Shaping a minibinder against a universal stress protein

The target is a universal stress protein from Halomonas. Its binding site combines a strand running from serine to arginine, a neighbouring helix with exposed leucines, and a second helix with adjoining loops. The binder is a 72-residue miniprotein. Every structure and every change in binding described here comes from prediction, not measurement.

Target sequence: MFNQILIPIDLAHQKHLARLRESARLLVGGGGSITLLYVDSKTVHKEALMTQLGESQFAEHEREAQAQLQRLSSSLQLENVTMNVVIREGTAHDQILEHADEIGADAILMMASRPGLADYFIGSTAERVVRHAGCSVFVIR

Starting binder: SRTWRSDGITVEEVPDFRPRSRRPGVALLVHPETDDEPPRELLFVDYRSAPVTPELLDLLRRVLAAILAADR

Predicted starting complex, target first:
Amino acid sequence: MFNQILIPIDLAHQKHLARLRESARLLVGGGGSITLLYVDSKTVHKEALMTQLGESQFAEHEREAQAQLQRLSSSLQLENVTMNVVIREGTAHDQILEHADEIGADAILMMASRPGLADYFIGSTAERVVRHAGCSVFVIR
Amino acid sequence: SRTWRSDGITVEEVPDFRPRSRRPGVALLVHPETDDEPPRELLFVDYRSAPVTPELLDLLRRVLAAILAADR
Repeated sequence: MFNQILIPIDLAHQKHLARLRESARLLVGGGGSITLLYVDSKTVHKEALMTQLGESQFAEHEREAQAQLQRLSSSLQLENVTMNVVIREGTAHDQILEHADEIGADAILMMASRPGLADYFIGSTAERVVRHAGCSVFVIR
Repeated sequence: SRTWRSDGITVEEVPDFRPRSRRPGVALLVHPETDDEPPRELLFVDYRSAPVTPELLDLLRRVLAAILAADR
């Protein structure tokens, strides 16, 4: 059982809700916490994008991502668990590792992003997280 | 590694699984009854300890069983 789980979320591919719910339910201890993290890896020129779209349109983009993440959090229906949602910007594996350290996560729960040609290939983001994590990592494909 | 079967599903436990990071972990591989699908895997990596404890392995088995039931 784990007390502080970080779960990176891919908002574009949300087809594993039942798997995510059951994994989280079994891994988190009562009174524990789960943080859902979305890393927005859009353009490296955030200020340029804000100039092109305007600040109000950019704020709406961020608000929509926040709302989607909050809906996912509510849909997990986990009892006696503190749920948090966080949005970061940048490179996925860097932000996952940095935030795990910031919150003192004792586990990271990842859905695998790519089936490899080899049976043991777990994808580049998950592999980088496994390599550098200061905590336990679960990868589900 | 250990192999066991349940309801047409073959599970292979790989208790000293080493991804390219070379950190030790456990993989549970689900092999379909036919050859038309690749194996699904549940992977755990523990940076703090090796070998995996029996309690952790039992937890991984329960997680896998729950995932398979949810996929039904």

At the start, the binder's helix lays Leu59, Val63, Ile67 and Ala70 along the target's helix between Ala18 and Leu27. Binder Asp71 and Glu41 form salt bridges with target Arg19 and Arg141, respectively. Each step edits the best design so far, called the reference, and is judged against it.

Step 1, Phe44→Leu, is flagged as a possible affinity gain. Position 44 lies in the binder's fourth strand. Phenylalanine only grazes target Val137 and Phe138, whereas leucine packs against target Val130, and binder Arg23 picks up target Gly134. In this setting, the branched side chain seems to find a better hydrophobic contact. This design becomes the reference.

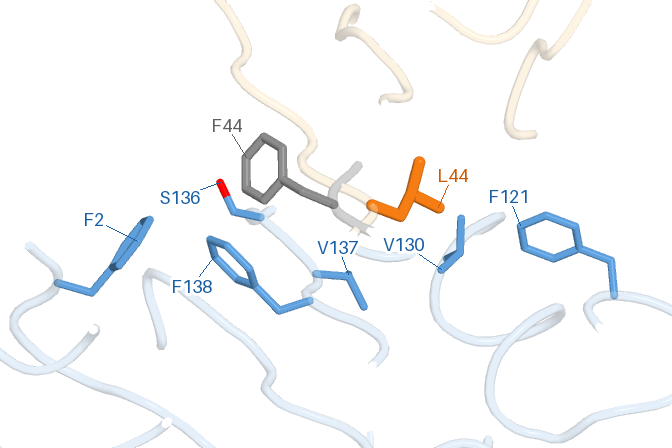
Phe44→Leu near target Val130, Val137 and Phe138, with the old side chain gray, the new one orange and target residues blue. The close-ups each come from a single predicted structure, whose polar contacts are dashed; only those that persist from model to model count as bonds in the text.

Step 2, Arg23→Gly/Ile67→Trp, leaves the binder a much weaker one in the prediction. Glycine gives up the loop's contact with target Gly134. On the helix, tryptophan keeps isoleucine's partners, target Arg19 and Ile140, and adds Arg141, but binder Val63 loses target Leu27 and binder Glu41 loses a salt bridge with target Arg19. A bulky ring or a looser loop could be responsible. Neither edit is kept.

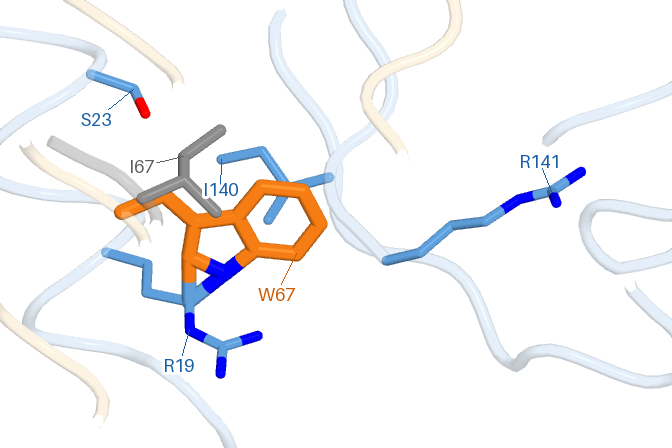
Ile67→Trp among target Arg19, Ser23, Ile140 and Arg141.

In step 3, the Leu44→Tyr form of the binder is predicted to grip the target less tightly. Tyrosine loses target Val130 and merely brushes Val137 and Phe138, much as the original phenylalanine did. Binder Phe17 also loses target Val130. The ring and its polar hydroxyl apparently find no good seat here, and leucine stays.

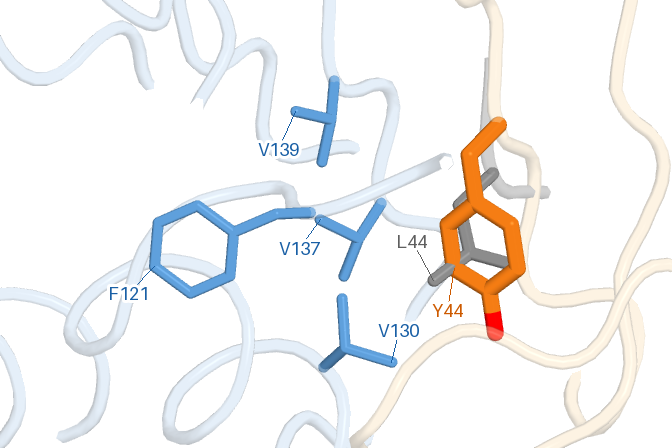
Leu44→Tyr beside target Phe121, Val130, Val137 and Val139.

Bearing Leu44→Arg/Leu59→Ala in step 4, the binder is expected to bind far less strongly. No reliable complex emerges, so the new contacts are unknown. The old leucines rested on target Val130 and Leu27, respectively. Putting a charge near a hydrophobic patch and shortening a helix side chain are both plausible costs. The reference is unchanged.

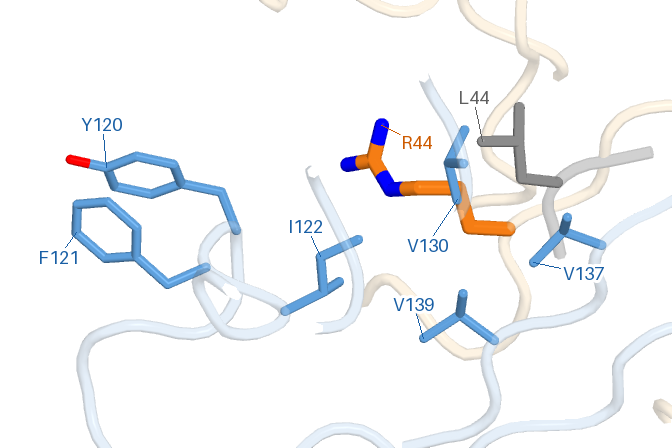
Leu44→Arg with target Tyr120, Phe121, Ile122, Val130, Val137 and Val139.

Step 5, Arg48→Tyr/Leu60→Tyr, presumably makes the binder far inferior to the reference in predicted binding. Loop position 48 only skims target Gly134 with either side chain. On the helix, Tyr60 packs on target Phe138, which leucine hardly reached, while binder Arg23 and Ala70 lose target Gly134 and Arg19, respectively. These contacts do not readily explain so large a drop. Both edits are discarded.

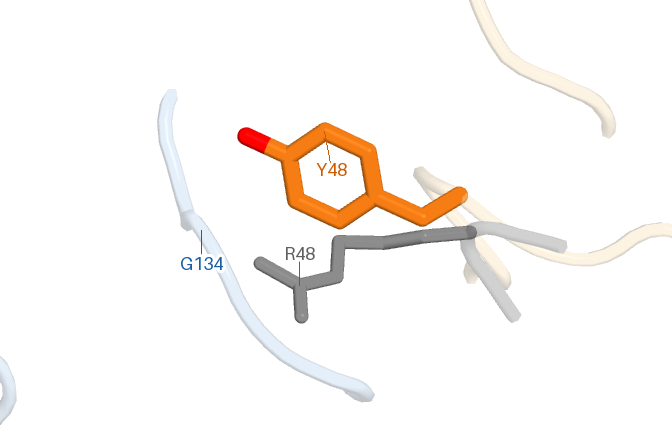
Arg48→Tyr next to target Gly134.

Step 6, Pro32→Ala/Leu44→Phe, is flagged as a possible gain in affinity. Position 32, in the third strand, has no lasting target contact before or after. The restored Phe44 leaves target Val130 but now packs on Ser136 and Phe138, and binder Leu60 also settles on target Phe138. This design, the new reference, differs from the start only by Ala32. Removing that proline may let the binder's sheet seat the ring better, so the preferred residue at 44 seems to depend on its surroundings.

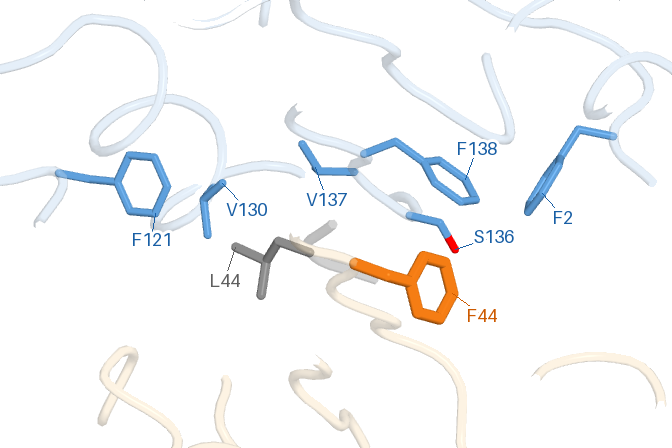
Leu44→Phe near target Val130, Ser136 and Phe138.

Step 7, Leu42→Pro/Val63→Ile, leaves an about equally good binder in the model. Strand residue Leu42 packed on target Phe138 and Ile140, and proline loses both. On the helix, isoleucine holds target Leu26 and Leu27 but not Ser23. The binder shifts, trading the backbone hydrogen bond from its Glu41 to target Arg141 for one from its Phe44 to target Val139. The changes may cancel, and the reference stands.

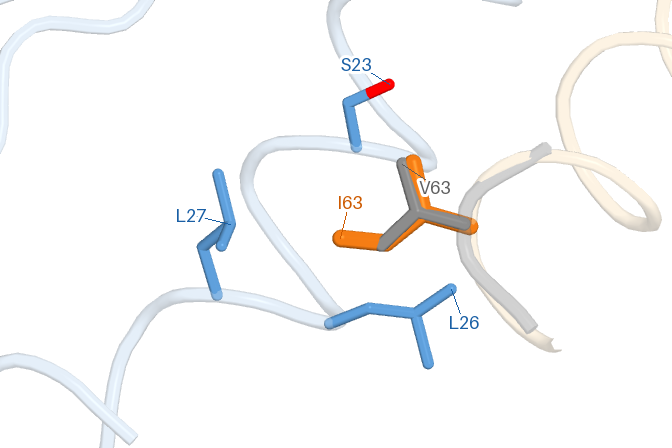
Val63→Ile facing target Ser23, Leu26 and Leu27.

In step 8, the Leu42→Pro/Phe44→Leu form is predicted to grip much less tightly. Both strand positions give up their packing on target Phe138, keeping only glancing contacts. The binder moves and again loses its backbone bond to target Arg141, this time with no new one. Proline has no amide hydrogen and fits strands poorly, which may matter more once the ring at 44 is gone. The pair is rejected.

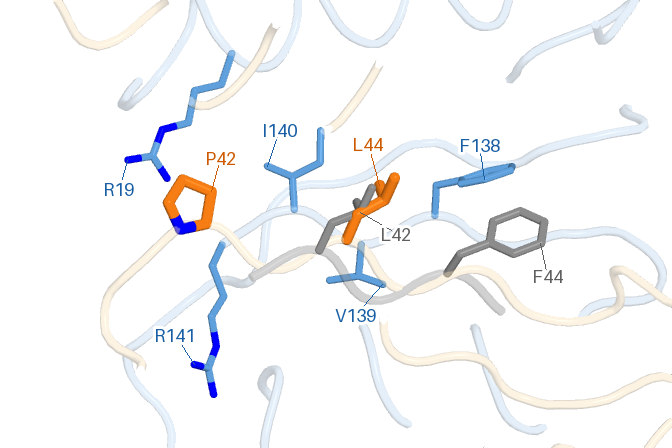
Leu42→Pro/Phe44→Leu near target Arg19, Phe138, Val139 and Arg141, with the old binder laid onto the new pose.

Bearing Arg18→Glu in step 9, the binder has essentially unchanged predicted binding strength. The loop arginine packed against target Val130 and Arg131, while glutamate scarcely reaches Arg131. Although the charges are now complementary, no salt bridge forms, and the lost packing appears to matter little. The reference keeps arginine.

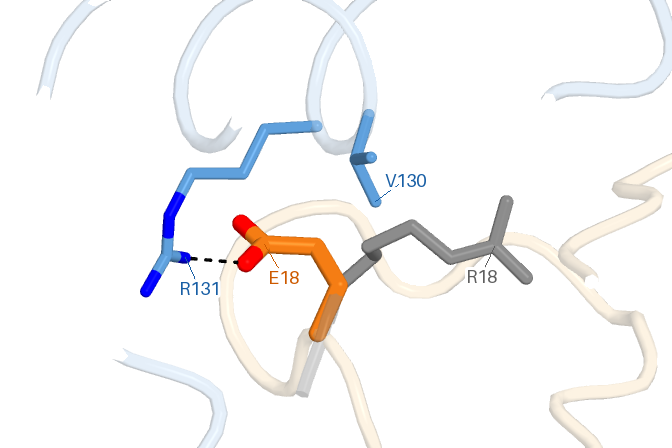
Arg18→Glu beside target Val130 and Arg131.

Step 10, Leu42→Pro/Ala66→Met, presumably makes the binder inferior to the reference in modelled binding. Methionine extends from the helix to pack on target Glu22 and Leu26, which alanine only grazed. Proline once more loses target Phe138 and Ile140, and the binder shifts, exchanging backbone bonds as in step 7. The added helix packing may not offset the disturbed strand, though neither edit is tested alone. Both are dropped.

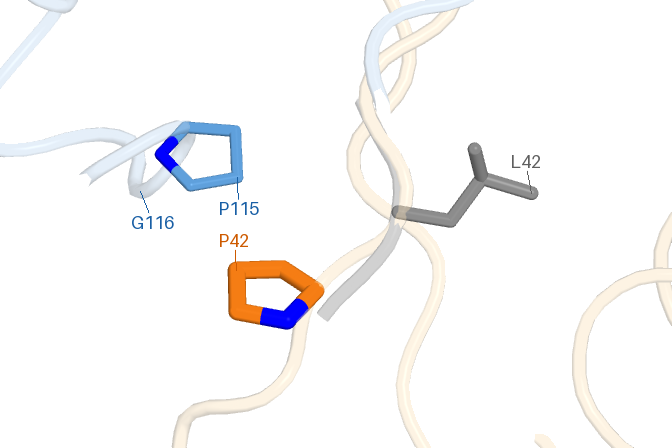
Leu42→Pro with target Pro115 and Gly116, the old binder laid onto the new pose.

Step 11, Arg62→Lys, is flagged as a possible no-op for affinity. Lysine keeps the positive charge on the helix but makes only faint contact with target Leu26, where arginine packed. Binder Glu41 also loses its salt bridge with target Arg141. Neither contact seems essential, and the edit is not adopted.

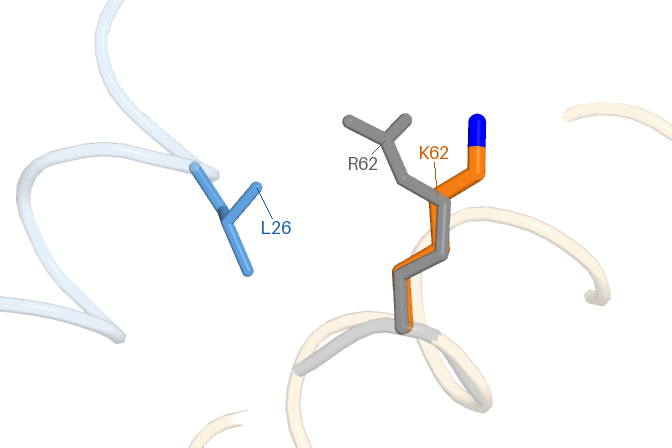
Arg62→Lys next to target Leu26.

Step 12, Glu41→Asp/Leu43→Met, leaves the binder about as good as before in the prediction. The shorter acid pairs with target Arg19 instead of Arg141, and methionine packs on target Ile140 instead of Phe121. As the binder shifts, both strand positions lose their backbone bonds, but its Leu42 gains one with target Arg141. The strand seems to have found a comparable alignment. The reference is retained.

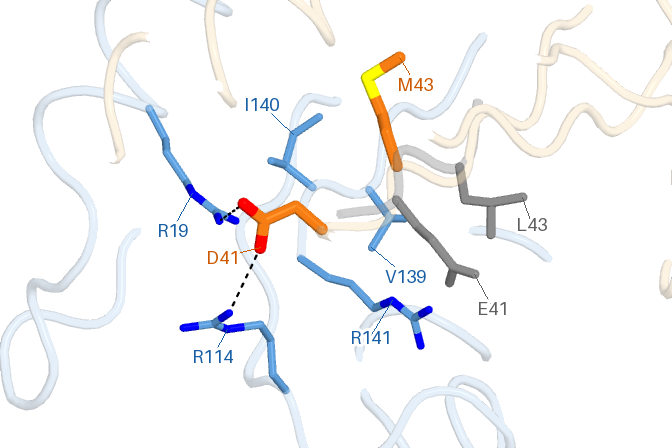
Glu41→Asp/Leu43→Met near target Arg19, Val139, Ile140 and Arg141, with the old binder laid onto the new pose.

In step 13, the Glu41→Arg form is predicted to grip about as tightly as the reference. The salt bridge with target Arg141 gives way to two nearby positive charges, yet the backbone hydrogen bond survives and the new arginine packs on target Tyr120. Charge at this strand position therefore appears to count for little, or is offset by the packing. Glutamate stays.

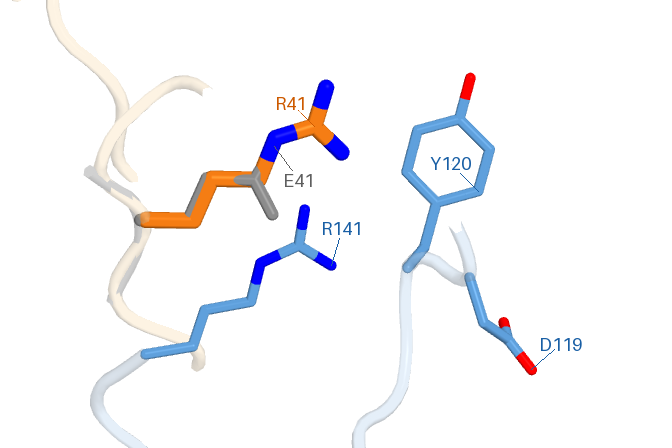
Glu41→Arg among target Asp119, Tyr120 and Arg141.

Bearing Val45→Gln/Arg62→Lys in step 14, the binder is expected to bind with much the same strength. Lysine again loosens the contact with target Leu26. On the strand, glutamine preserves both of valine's interactions, the packing on target Val130 and the backbone bond to target Val137, which probably explains why a polar residue is tolerated. Nothing is carried forward.

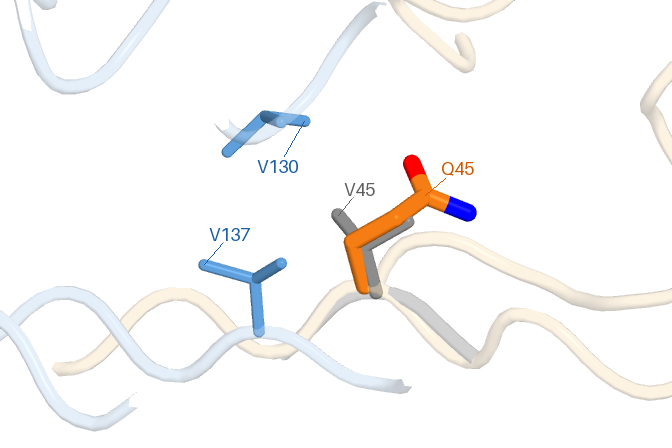
Val45→Gln beside target Val130 and Val137.

Step 15, Pro39→Leu/Val63→Glu, presumably makes the binder far inferior in predicted binding. The complex cannot be modelled with confidence. Loop residue Pro39 had only brushed target Arg141, whereas Val63 nestled against target Ser23, Leu26 and Leu27. Burying a carboxylate against those leucines is the likelier cost, although the loop edit may contribute. The reference holds.

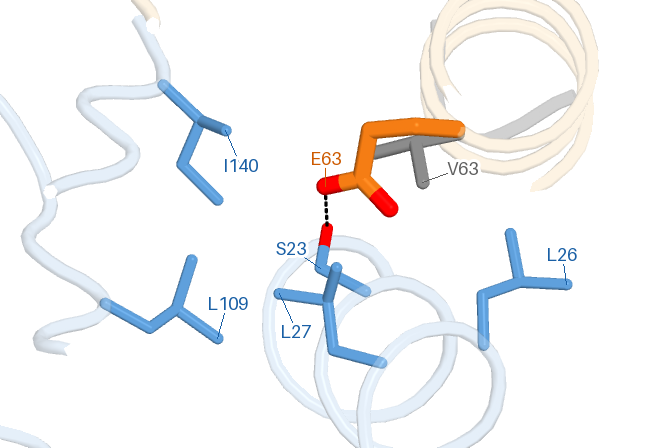
Val63→Glu with target Ser23, Leu26, Leu27 and Ile140.

Step 16, Leu60→Phe/Ala70→Arg, is flagged as a possible large loss of affinity. Both helix residues grow, yet both make less contact. Phenylalanine slips off target Phe138, and arginine keeps target Arg19 but loses Ala18. Binder Val63 also loses target Ser23. The extra bulk may unseat the helix, at a cost that new backbone bonds from a binder loop to target Arg131 do not repay. Neither edit is kept.

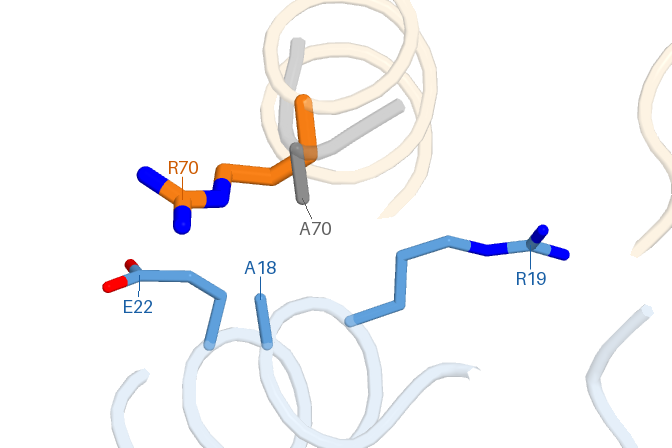
Ala70→Arg facing target Ala18, Arg19 and Glu22.

Step 17, Thr3→Val/Asp46→Pro, leaves the binder a stronger one in the prediction. Position 3, in the first strand, makes no persistent target contact with either residue. Just past the fourth strand, proline gives up aspartate's hydrogen bond to target Ser136, but the backbone of binder Tyr47 now bonds to that serine. Proline may hold the loop in a suitable shape and valine may steady the sheet, though their contributions cannot be separated. This design becomes the reference.

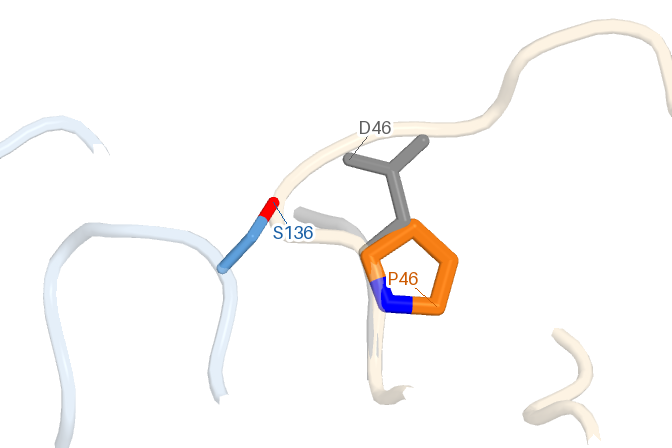
Asp46→Pro next to target Ser136.

In step 18, the Asp35→Pro/Ala50→Pro form is predicted to grip the target about as tightly. Both positions lie in loops and stay clear of the target. Elsewhere, binder Arg18 gains a hydrogen bond to the backbone of target Cys135, and binder Arg40 loses its packing on target Arg19. Stiffening these loops brings no evident benefit, and the reference remains.

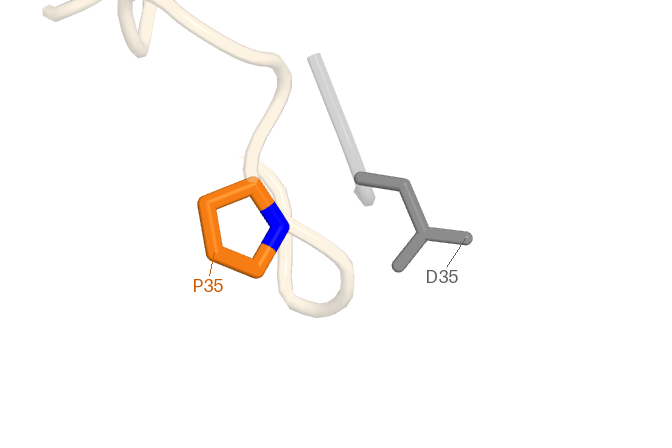
Asp35→Pro with the old binder laid onto the new pose and no target residue close enough to draw.

The best design overall comes from step 17 and carries Thr3→Val/Pro32→Ala/Asp46→Pro relative to the start. It is predicted to bind far better than the starting binder, with a confidently modelled interface.

Final binder: SRVWRSDGITVEEVPDFRPRSRRPGVALLVHAETDDEPPRELLFVPYRSAPVTPELLDLLRRVLAAILAADR

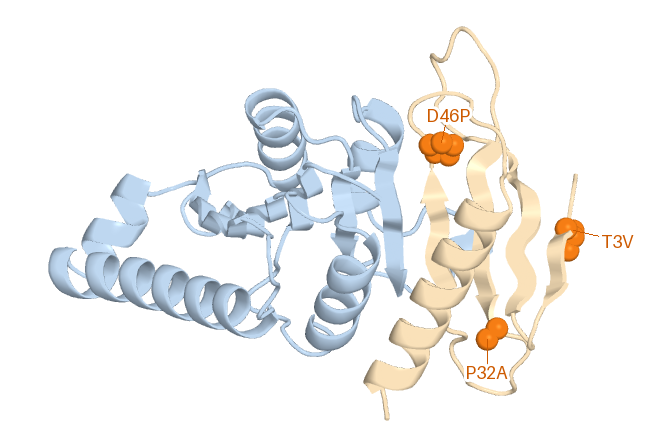
The final complex, with the target pale blue, the binder pale orange and side chains that differ from the start as orange spheres.

The predictions favor a binder that lays a strand along the target's own. Binder Glu41, Leu43 and Val45 make backbone hydrogen bonds to target Arg141, Val139 and Val137, respectively, and binder Tyr47 continues the pattern at target Ser136. Side chains at 41, 43 and 45 can vary somewhat. Hydrophobic Leu42 and Phe44 cover target Phe138, while binder Phe17 and Val45 cover target Val130. Alanine at 32 seems to help from outside the interface, and the best design pairs proline at 46 with valine at 3.

On the binder's helix, the predictions favor modest nonpolar side chains: Leu59 and Val63 against target Leu26 and Leu27, Ile67 against target Arg19 and Ile140, and a small Ala70 against target Ala18. They disfavor tyrosine at 44, and proline at 42 never features in a gain. Charge at 44 or 63 and larger residues at 60, 67 or 70 also look best avoided, though each appears only alongside another edit. Reversing the charge at 18 or 41 changes little, so close packing and backbone pairing seem the better guides for this target.